# Reading the interface between a minibinder and a Halomonas protein

The target is a phosphoribosyltransferase domain-containing protein from Halomonas, and the sequence used may represent one domain of it.

Target sequence: MPPAYTACHAPLLYRGEVQQLVQRFKFHADRHAGQLLVSLLAAQLRAVPDLERPEALLAVPADAARARQRGLQHAEWLVRQLAARLSLPVIEARRQRQGTAQRGLSRSARLRNMRGGFQVDGTLPRHVALVDDVMTTGATMEHLARCCLRSGADRVDAWAMARTPASRV

The starting design is a helical minibinder of 70 residues: SLEEIFEALIKIFNKANELYKKKKSKNEEATFSDAFDKLLQIDDSDSEEEKKRKEQMKKIARKVFEEYKK

The predicted pose of the binder on its target:
């Protein structure tokens, strides 16, 4: 079955020096490593012939464990840096609360929360690109892309700084 | 191959950072930009292909240089 996202761009293979660079950014707050990662993704995108330009970028939300750590949202920082370089707006998405958290919600709130495990406020532009730091199986991108399509997008692309060797990218 | 250029640039970035940290631990009269630029310096003995690769790496890395100057 084809993925819900149309195109996928991830310039780096997540191993060796790339893995070390990503880990320095994520775990040691090395913003210079982050700027390099953003520069490489931007260069990859500029090198794509006839790239279909999205109308907005959307950061993949951190999972609940990272949110509780109260650390920097690494994907959101990267997306904002990339967005500034490409002159694109950024749209926020949130992870849905799990079943017990939904029991106190109204019917309309529960229906909104059933959009594939993510929430997006309002109606999305026709073409958006999702951005994450490392793409593994693509499952998170797939789920968020389905949410975006249900929220008004006609096309969703998946962009990441790196991909694991087992990815289909 | 753009991927090969990216991997080379990451290696140069890491080496420059090692050199920069070593100098900062001694007397701090160094910048990452100087170390990084020196590693990307085009030499007359470089082939035309290597010169093009270095120019491409410098262009990609421009924002990193700007961030280090802050």
């Amino acid at each position: 079955m084809p993925p819900a996202y149309t195109a996928c761009h991830a310039p780096l293979l997540y191993r060796g020096e790339v893995q070390q660079l990503v880990q320095r950014f994520k775990f040691h707050a090395d913003r210079h490593a982050g700027q390099l990662l953003v520069s490489l993704l931007a260069a990859q995108l500029r090198a794509v012939p006839d790239l279909e330009r999205p109308e907005a970028l959307l950061a993949v939300p951190a999972d609940a464990a990272r949110a509780r750590q109260r650390g920097l949202q690494h994907a959101e920082w990267l997306v904002r840096q990339l967005a500034a370089r490409l002159s694109l707006p950024v749209i926020e998405a949130r992870r849905q609360r799990q079943g017990t958290a939904q029991r106190g919600l109204s019917r309309s709130a529960r229906l909104r929360n059933m959009r594939g495990g993510f929430q997006v406020d309002g109606t999305l532009p026709r073409h958006v690109a999702l951005v994450d730091d490392v793409m593994t199986t693509g499952a998170t991108m797939e789920h968020l892309a389905r949410c975006c399509l249900r929220s008004g997008a006609d096309r969703v692309d998946a962009w990441a700084m790196a991909r694991t060797p087992a990815s289909r990218v | 191959s753009l991927e090969e250029i990216f991997e080379a640039l990451i290696k140069i970035f890491n080496k420059a950072n090692e050199l920069y940290k070593k100098k900062k631990s001694k007397n701090e009269e160094a910048t990452f930009s100087d170390a990084f630029d020196k590693l990307l310096q085009i030499d007359d003995s470089d082939s035309e292909e290597e010169k093009k690769r270095k120019e491409q790496m410098k262009k990609i890395a421009r924002k990193v240089f700007e961030e280090y100057k802050k």

The site on the target is mostly helical. A nonpolar patch formed by Pro11, Leu12, Leu21, Leu36, Leu40 and Ala43 is bordered by polar and charged residues, including Glu17, Arg24, Arg31, His32, Gln35 and Ser39. The binder initially meets it with its first and third helices.

All structures and effects described here come from computer prediction, and none has been confirmed by experiment. Each variant is made from, and compared with, the template, meaning the best design so far. Mutations always refer to the binder.

## 1. E3K + N17F + Y68I

This combination ranks better than the starting design and becomes the template. In helix 1, Lys3 gives up the salt bridge that Glu3 made with target Arg163 and only grazes target Pro11 and Leu13. Phe17 lies against target Arg24, which Asn17 hardly reached; aromatic rings often suit arginine's flat, charged end. In helix 3, Ile68 keeps Tyr68's contact with target His32 and adds Arg31. Because the mutations arrive together, none can be credited individually.

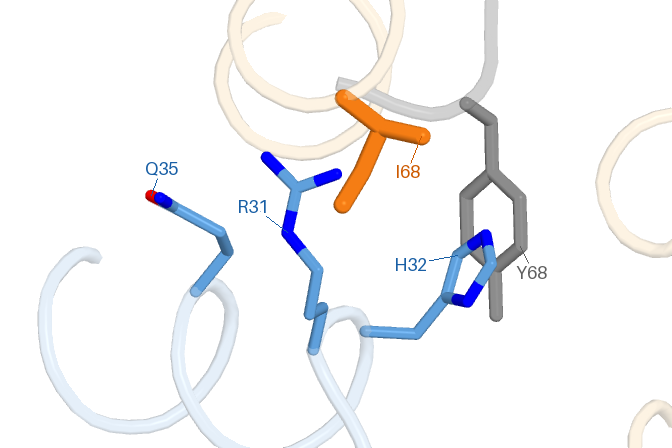
Y68I is shown with target Arg31, His32 and Gln35, with the old side chain in gray, the new one in orange and target residues in blue. Dashes in these pictures mark polar contacts in a single prediction; a bond that most other predictions lack is treated as absent in the text.

## 2. L9I

L9I is disfavored by the calculation, so the template stays. Binder Leu9, in helix 1, rests against target Leu36, whereas isoleucine makes only a glancing contact. Helix 3 also trades contacts with target Gln35 and His32 for others with Ser39 and Arg46. The two side chains are isomers, which suggests that shape matters here as well as hydrophobicity.

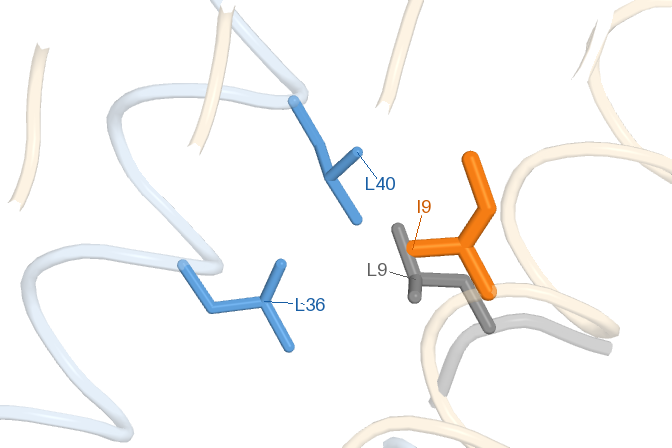
L9I is shown beside target Leu36 and Leu40.

## 3. L9D

Aspartate at the same position is predicted to destabilize the complex greatly, and Leu9 is retained. No reliable binding arrangement emerges, so there are no new contacts to inspect. A likely cause is the cost of placing a short, charged side chain against nonpolar target Leu36.

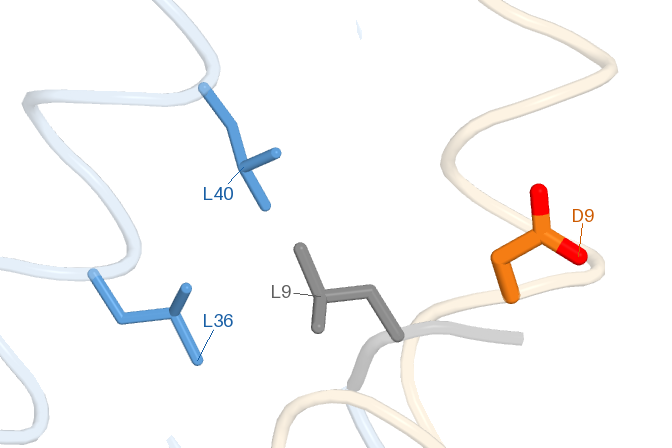
Target Leu36 and Leu40 are drawn around L9D.

## 4. F13R

F13R ranks far worse and is dropped. Binder Phe13, in helix 1, contacts target Leu21, His32 and Leu36, but with arginine the binder cannot be placed with confidence. Swapping a hydrophobic ring for a flexible, charged chain plausibly disrupts this largely nonpolar packing.

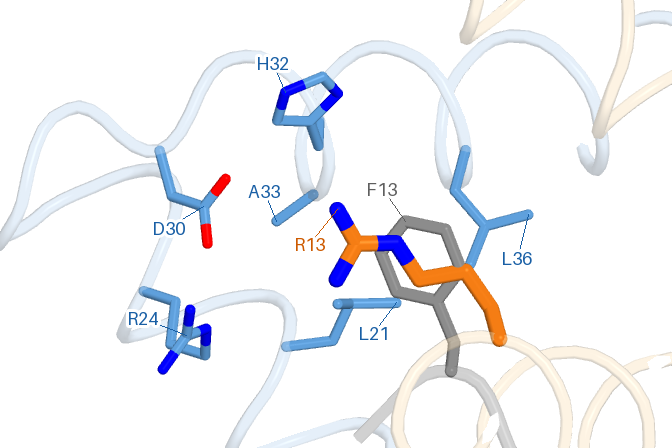
F13R is shown among target Leu21, Arg24, Asp30, His32, Ala33 and Leu36.

## 5. F17E

The calculation is essentially indifferent to F17E, and the template keeps Phe17. The ring's contact with target Arg24 disappears, and the new glutamate sits near the like charge of target Asp30. Binder Asn14 also loses its hydrogen bonds to target Glu17. These changes look harmful, so the contacts do not explain the neutral outcome.

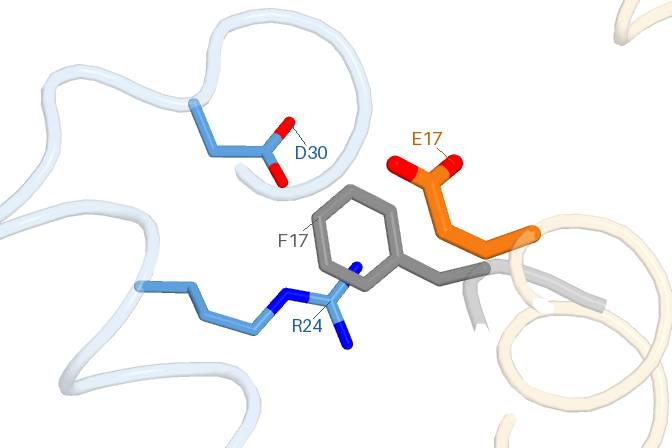
F17E appears with target Arg24 and Asp30.

## 6. F32N

F32N is computed to be strongly unfavorable and is not kept. Binder Phe32 reaches from helix 2 to target His32, and the asparagine variant yields no dependable model of the complex. A small polar amide probably cannot replace the nonpolar surface presented to the histidine ring.

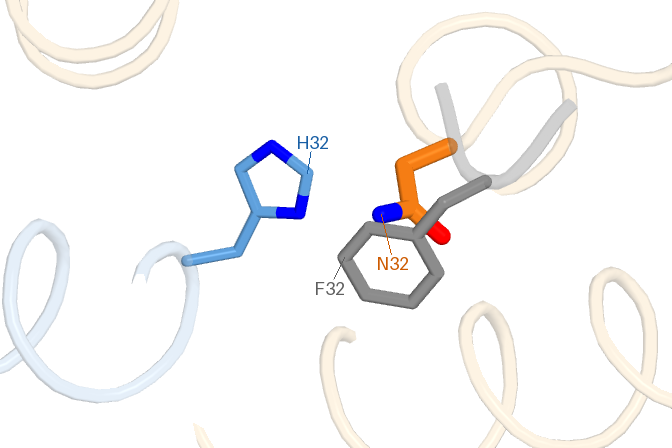
F32N is shown next to target His32.

## 7. I60T

The calculation strongly disfavors I60T, leaving the template unchanged. Binder Ile60, in helix 3, sits against target Ser39, next to Leu40. With threonine, the binder's placement becomes uncertain. Threonine keeps the branching but is smaller and carries a hydroxyl, so the position seems to need nonpolar bulk.

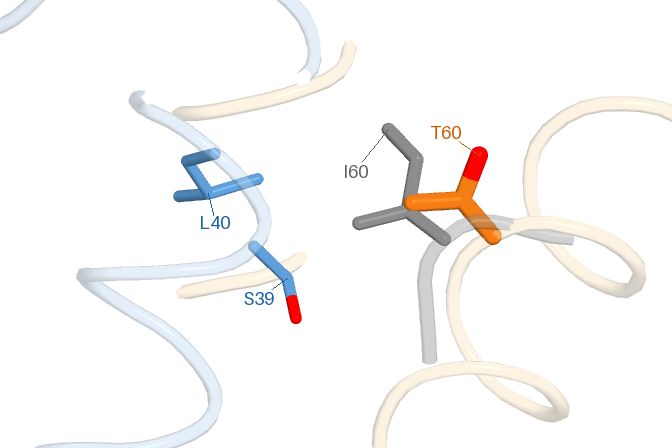
I60T is drawn with target Ser39 and Leu40.

## 8. L9M

L9M ranks worse, and leucine again stays. Methionine only brushes target Leu36 and Leu40 instead of settling against Leu36. Binder Ile68 gains a backbone hydrogen bond to target Arg31, while binder Asn14 loses its bond to the backbone of target Glu17. Taken with isoleucine and aspartate, this suggests that position 9 needs both leucine's nonpolar character and its fit.

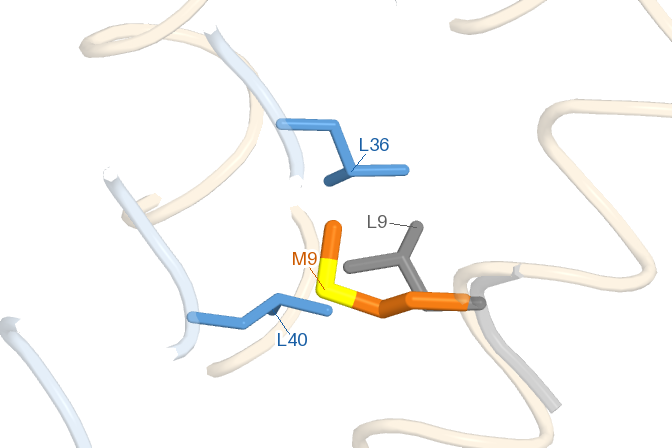
L9M is shown beside target Leu36 and Leu40.

## 9. I10L

I10L is predicted to destabilize the complex severely and is discarded. Binder Ile10, in helix 1, nestles among target Leu12, Glu17, Val18, Leu21 and Leu40. The leucine variant gives no trustworthy bound structure. Size and hydrophobicity hardly change, so this enclosed spot may depend on isoleucine's branch lying close to the backbone.

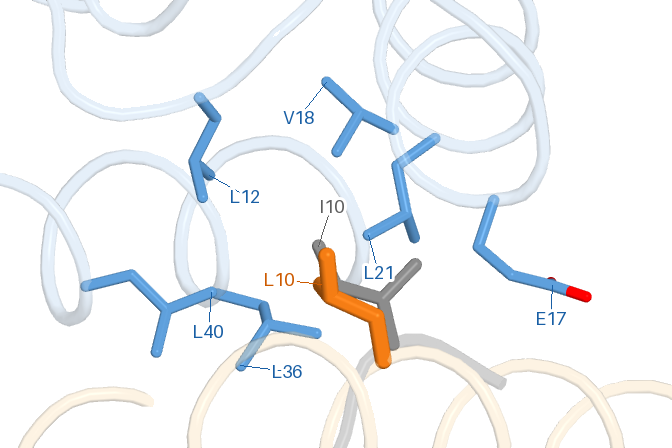
I10L is surrounded by target Leu12, Glu17, Val18, Leu21, Leu36 and Leu40.

## 10. L2F + F13Y + K63R

Together these mutations rank far worse, and none is carried forward. Binder Phe2 packs against target Ala47, which Leu2 only skimmed. Tyr13 preserves the contacts of Phe13 and adds target Ala33, including a hydrogen bond to its backbone. Arg63 approaches the like charge of target Arg46, whereas Lys63 lightly touched Ser39 and Arg85.

Elsewhere, binder Glu67 leaves target Gln35 for a salt bridge with Arg85, and binder Phe32 loses target His32. Charge repulsion, a buried hydroxyl or the lost packing could each contribute. New polar bonds evidently do not guarantee a better prediction.

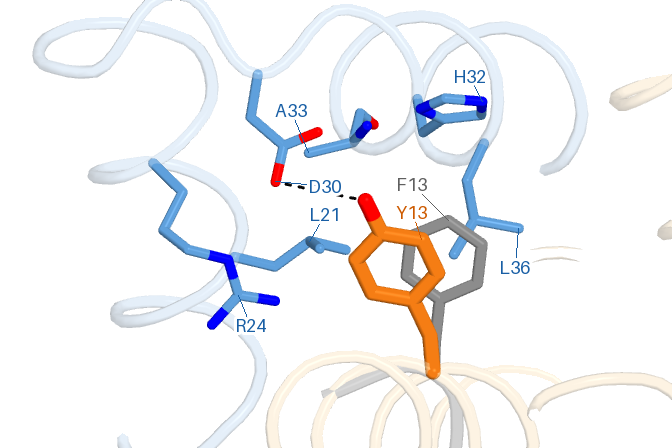
F13Y is shown among target Leu21, Arg24, Asp30, His32, Ala33 and Leu36.

## 11. K3W

K3W is favored by the calculation and gives the new template. Near the start of helix 1, Lys3 had only a faint contact with target Pro11 and Leu13, while tryptophan packs against Leu12 in the same loop. Its broad ring probably covers this nonpolar edge of the site better than a flexible, charged chain can.

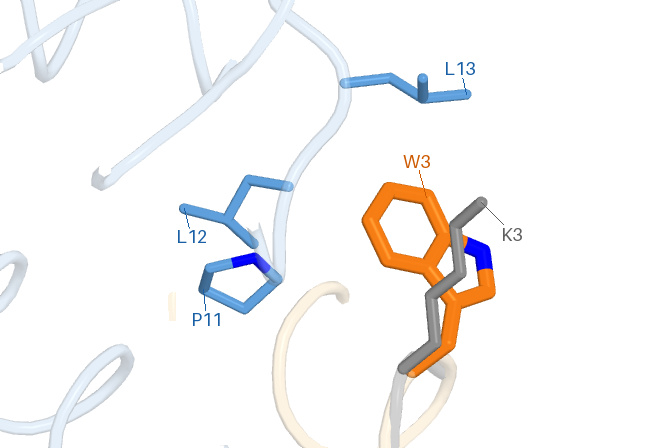
K3W appears with target Pro11, Leu12 and Leu13.

## 12. I68F

I68F is computed to be highly unfavorable, so Ile68 remains. Phenylalanine touches the same target residues as isoleucine: Arg31, His32 and Gln35. Nearby, binder Phe65 loses target His32, binder Ile60 moves from target Leu40 to Ala43, and binder Phe13 gains target Ala33. The ring may nudge helix 3, although these modest shifts do not account for so large an effect.

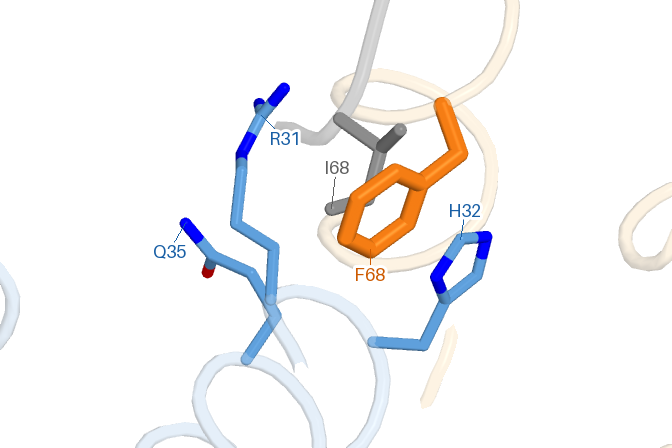
I68F is drawn with target Arg31, His32 and Gln35.

## 13. F17W + F65Q + I68Y

This variant ranks worse and is set aside. Binder Trp17 contacts target Arg24 just as Phe17 does. In helix 3, Gln65 makes no lasting contact where Phe65 met target His32, and Tyr68 keeps His32 but loses Arg31 and Gln35. Binder Phe32 also leaves the histidine, and binder Ile60 again exchanges target Leu40 for Ala43. Thinner packing around target His32 is a plausible cause, though no single mutation can be blamed.

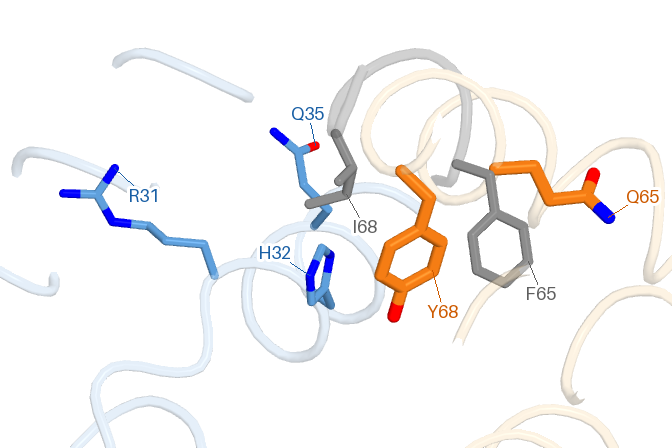
I68Y and F65Q are shown with target Arg31, His32 and Gln35.

## 14. E67D

The calculation disfavors E67D, and the template keeps glutamate. Both side chains contact target Gln35 from helix 3, but their neighbors behave differently. With aspartate, binder Phe65 loses target His32, binder Ile68 loses target Arg31, and binder Ile60 slides from target Leu40 to Ala43. The charge is unchanged, so aspartate's shorter reach or lower helix propensity may be responsible.

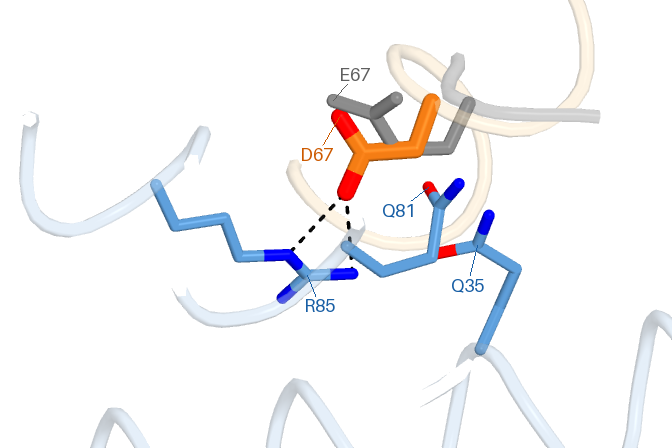
E67D appears with target Gln35, Gln81 and Arg85.

## 15. L2V + F17R + K63M

A large destabilization of the complex is predicted for this combination, which is not adopted. In the template, binder Leu2 and Lys63 touch the target only lightly, while Phe17 rests on target Arg24. The variant has no confidently modelled interface. An arginine facing Arg24 could be repelled, but the other mutations may matter too.

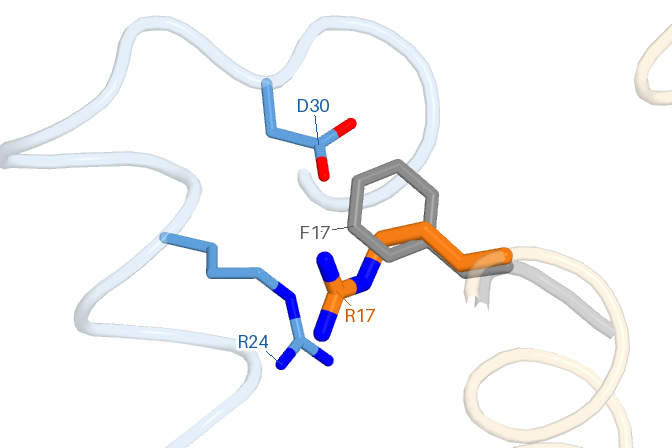
F17R is shown near target Arg24 and Asp30.

## 16. F32M

F32M is computed to be favorable and becomes the template. Methionine packs against target His32 as phenylalanine did, so the contacts alone do not explain the gain. Its flexible chain may adapt better to the histidine. Alongside the asparagine result, this suggests that position 32 needs a sizable nonpolar side chain, though not necessarily a ring.

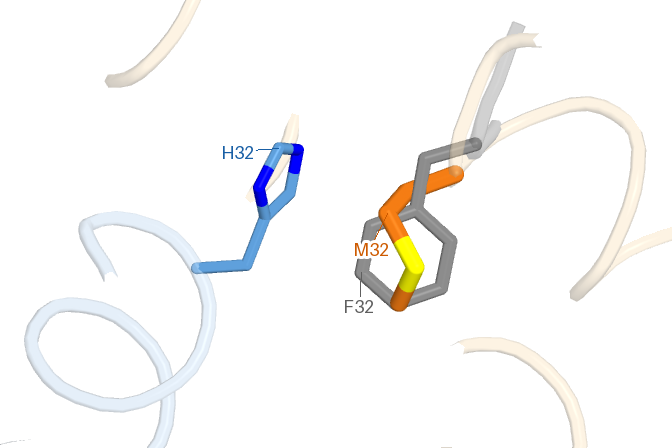
F32M is drawn beside target His32.

## 17. F6L + N14F + I68F

This set is strongly disfavored by the calculation, and the template stands. No credible bound arrangement is found. Leucine shrinks binder Phe6, which spans target Pro11, Leu12, Leu40, Ala43 and Gln44. Phenylalanine cannot make the hydrogen bonds that binder Asn14 forms with target Glu17 and Arg24. I68F, which faces target Arg31, His32 and Gln35, already ranked far worse alone, so the cost of the other mutations remains unknown.

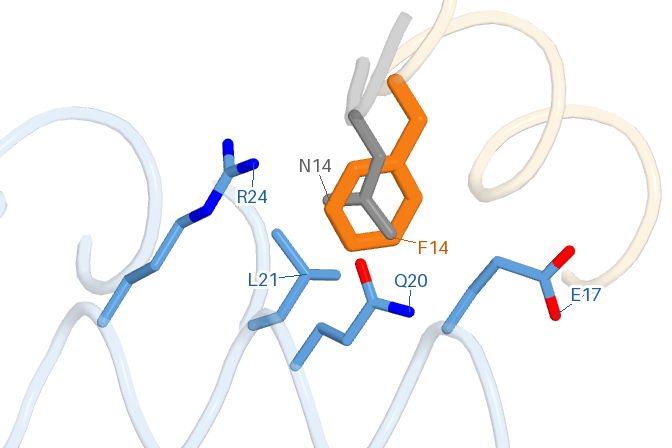
N14F is shown with target Glu17, Gln20, Leu21 and Arg24.

## What the predictions favor

The best design is variant 16, which carries E3W + N17F + F32M + Y68I relative to the start. It ranks far better than the starting design, and its interface is predicted with confidence.

Final sequence: SLWEIFEALIKIFNKAFELYKKKKSKNEEATMSDAFDKLLQIDDSDSEEEKKRKEQMKKIARKVFEEIKK

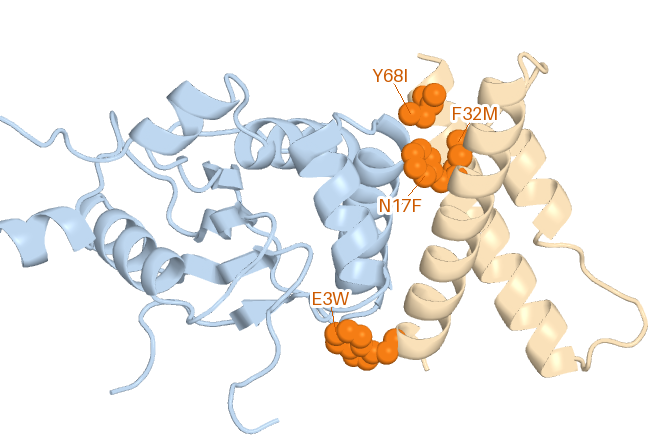
The final complex is shown with the target in pale blue, the binder in pale orange and the side chains that differ from the start as orange spheres.

The predictions favor a closely fitted nonpolar face on helix 1, with binder Phe6, Leu9, Ile10 and Phe13 covering target Leu12, Leu21, Leu36 and Leu40. Tryptophan at binder position 3 extends this face onto the target loop, touching Leu13 in the final model. Binder Asn14 supplies hydrogen bonds to target Glu17 and Arg24, although it is never changed alone. Binder position 17 is more permissive, accepting phenylalanine or glutamate.

Around target His32, the calculation prefers methionine at binder position 32 and isoleucine at 68, with Phe65 alongside. Helix 3 also fares best with nonpolar Ile60 against target Leu40 and the longer acid, Glu67, against target Gln35.

The predictions argue against charge at binder positions 9 and 13, small polar side chains at 32 and 60, and phenylalanine at 68. Even conservative swaps at positions 9, 10 and 67 are computed to be unfavorable, so this target appears to ask for the matching shape as well as the matching chemistry.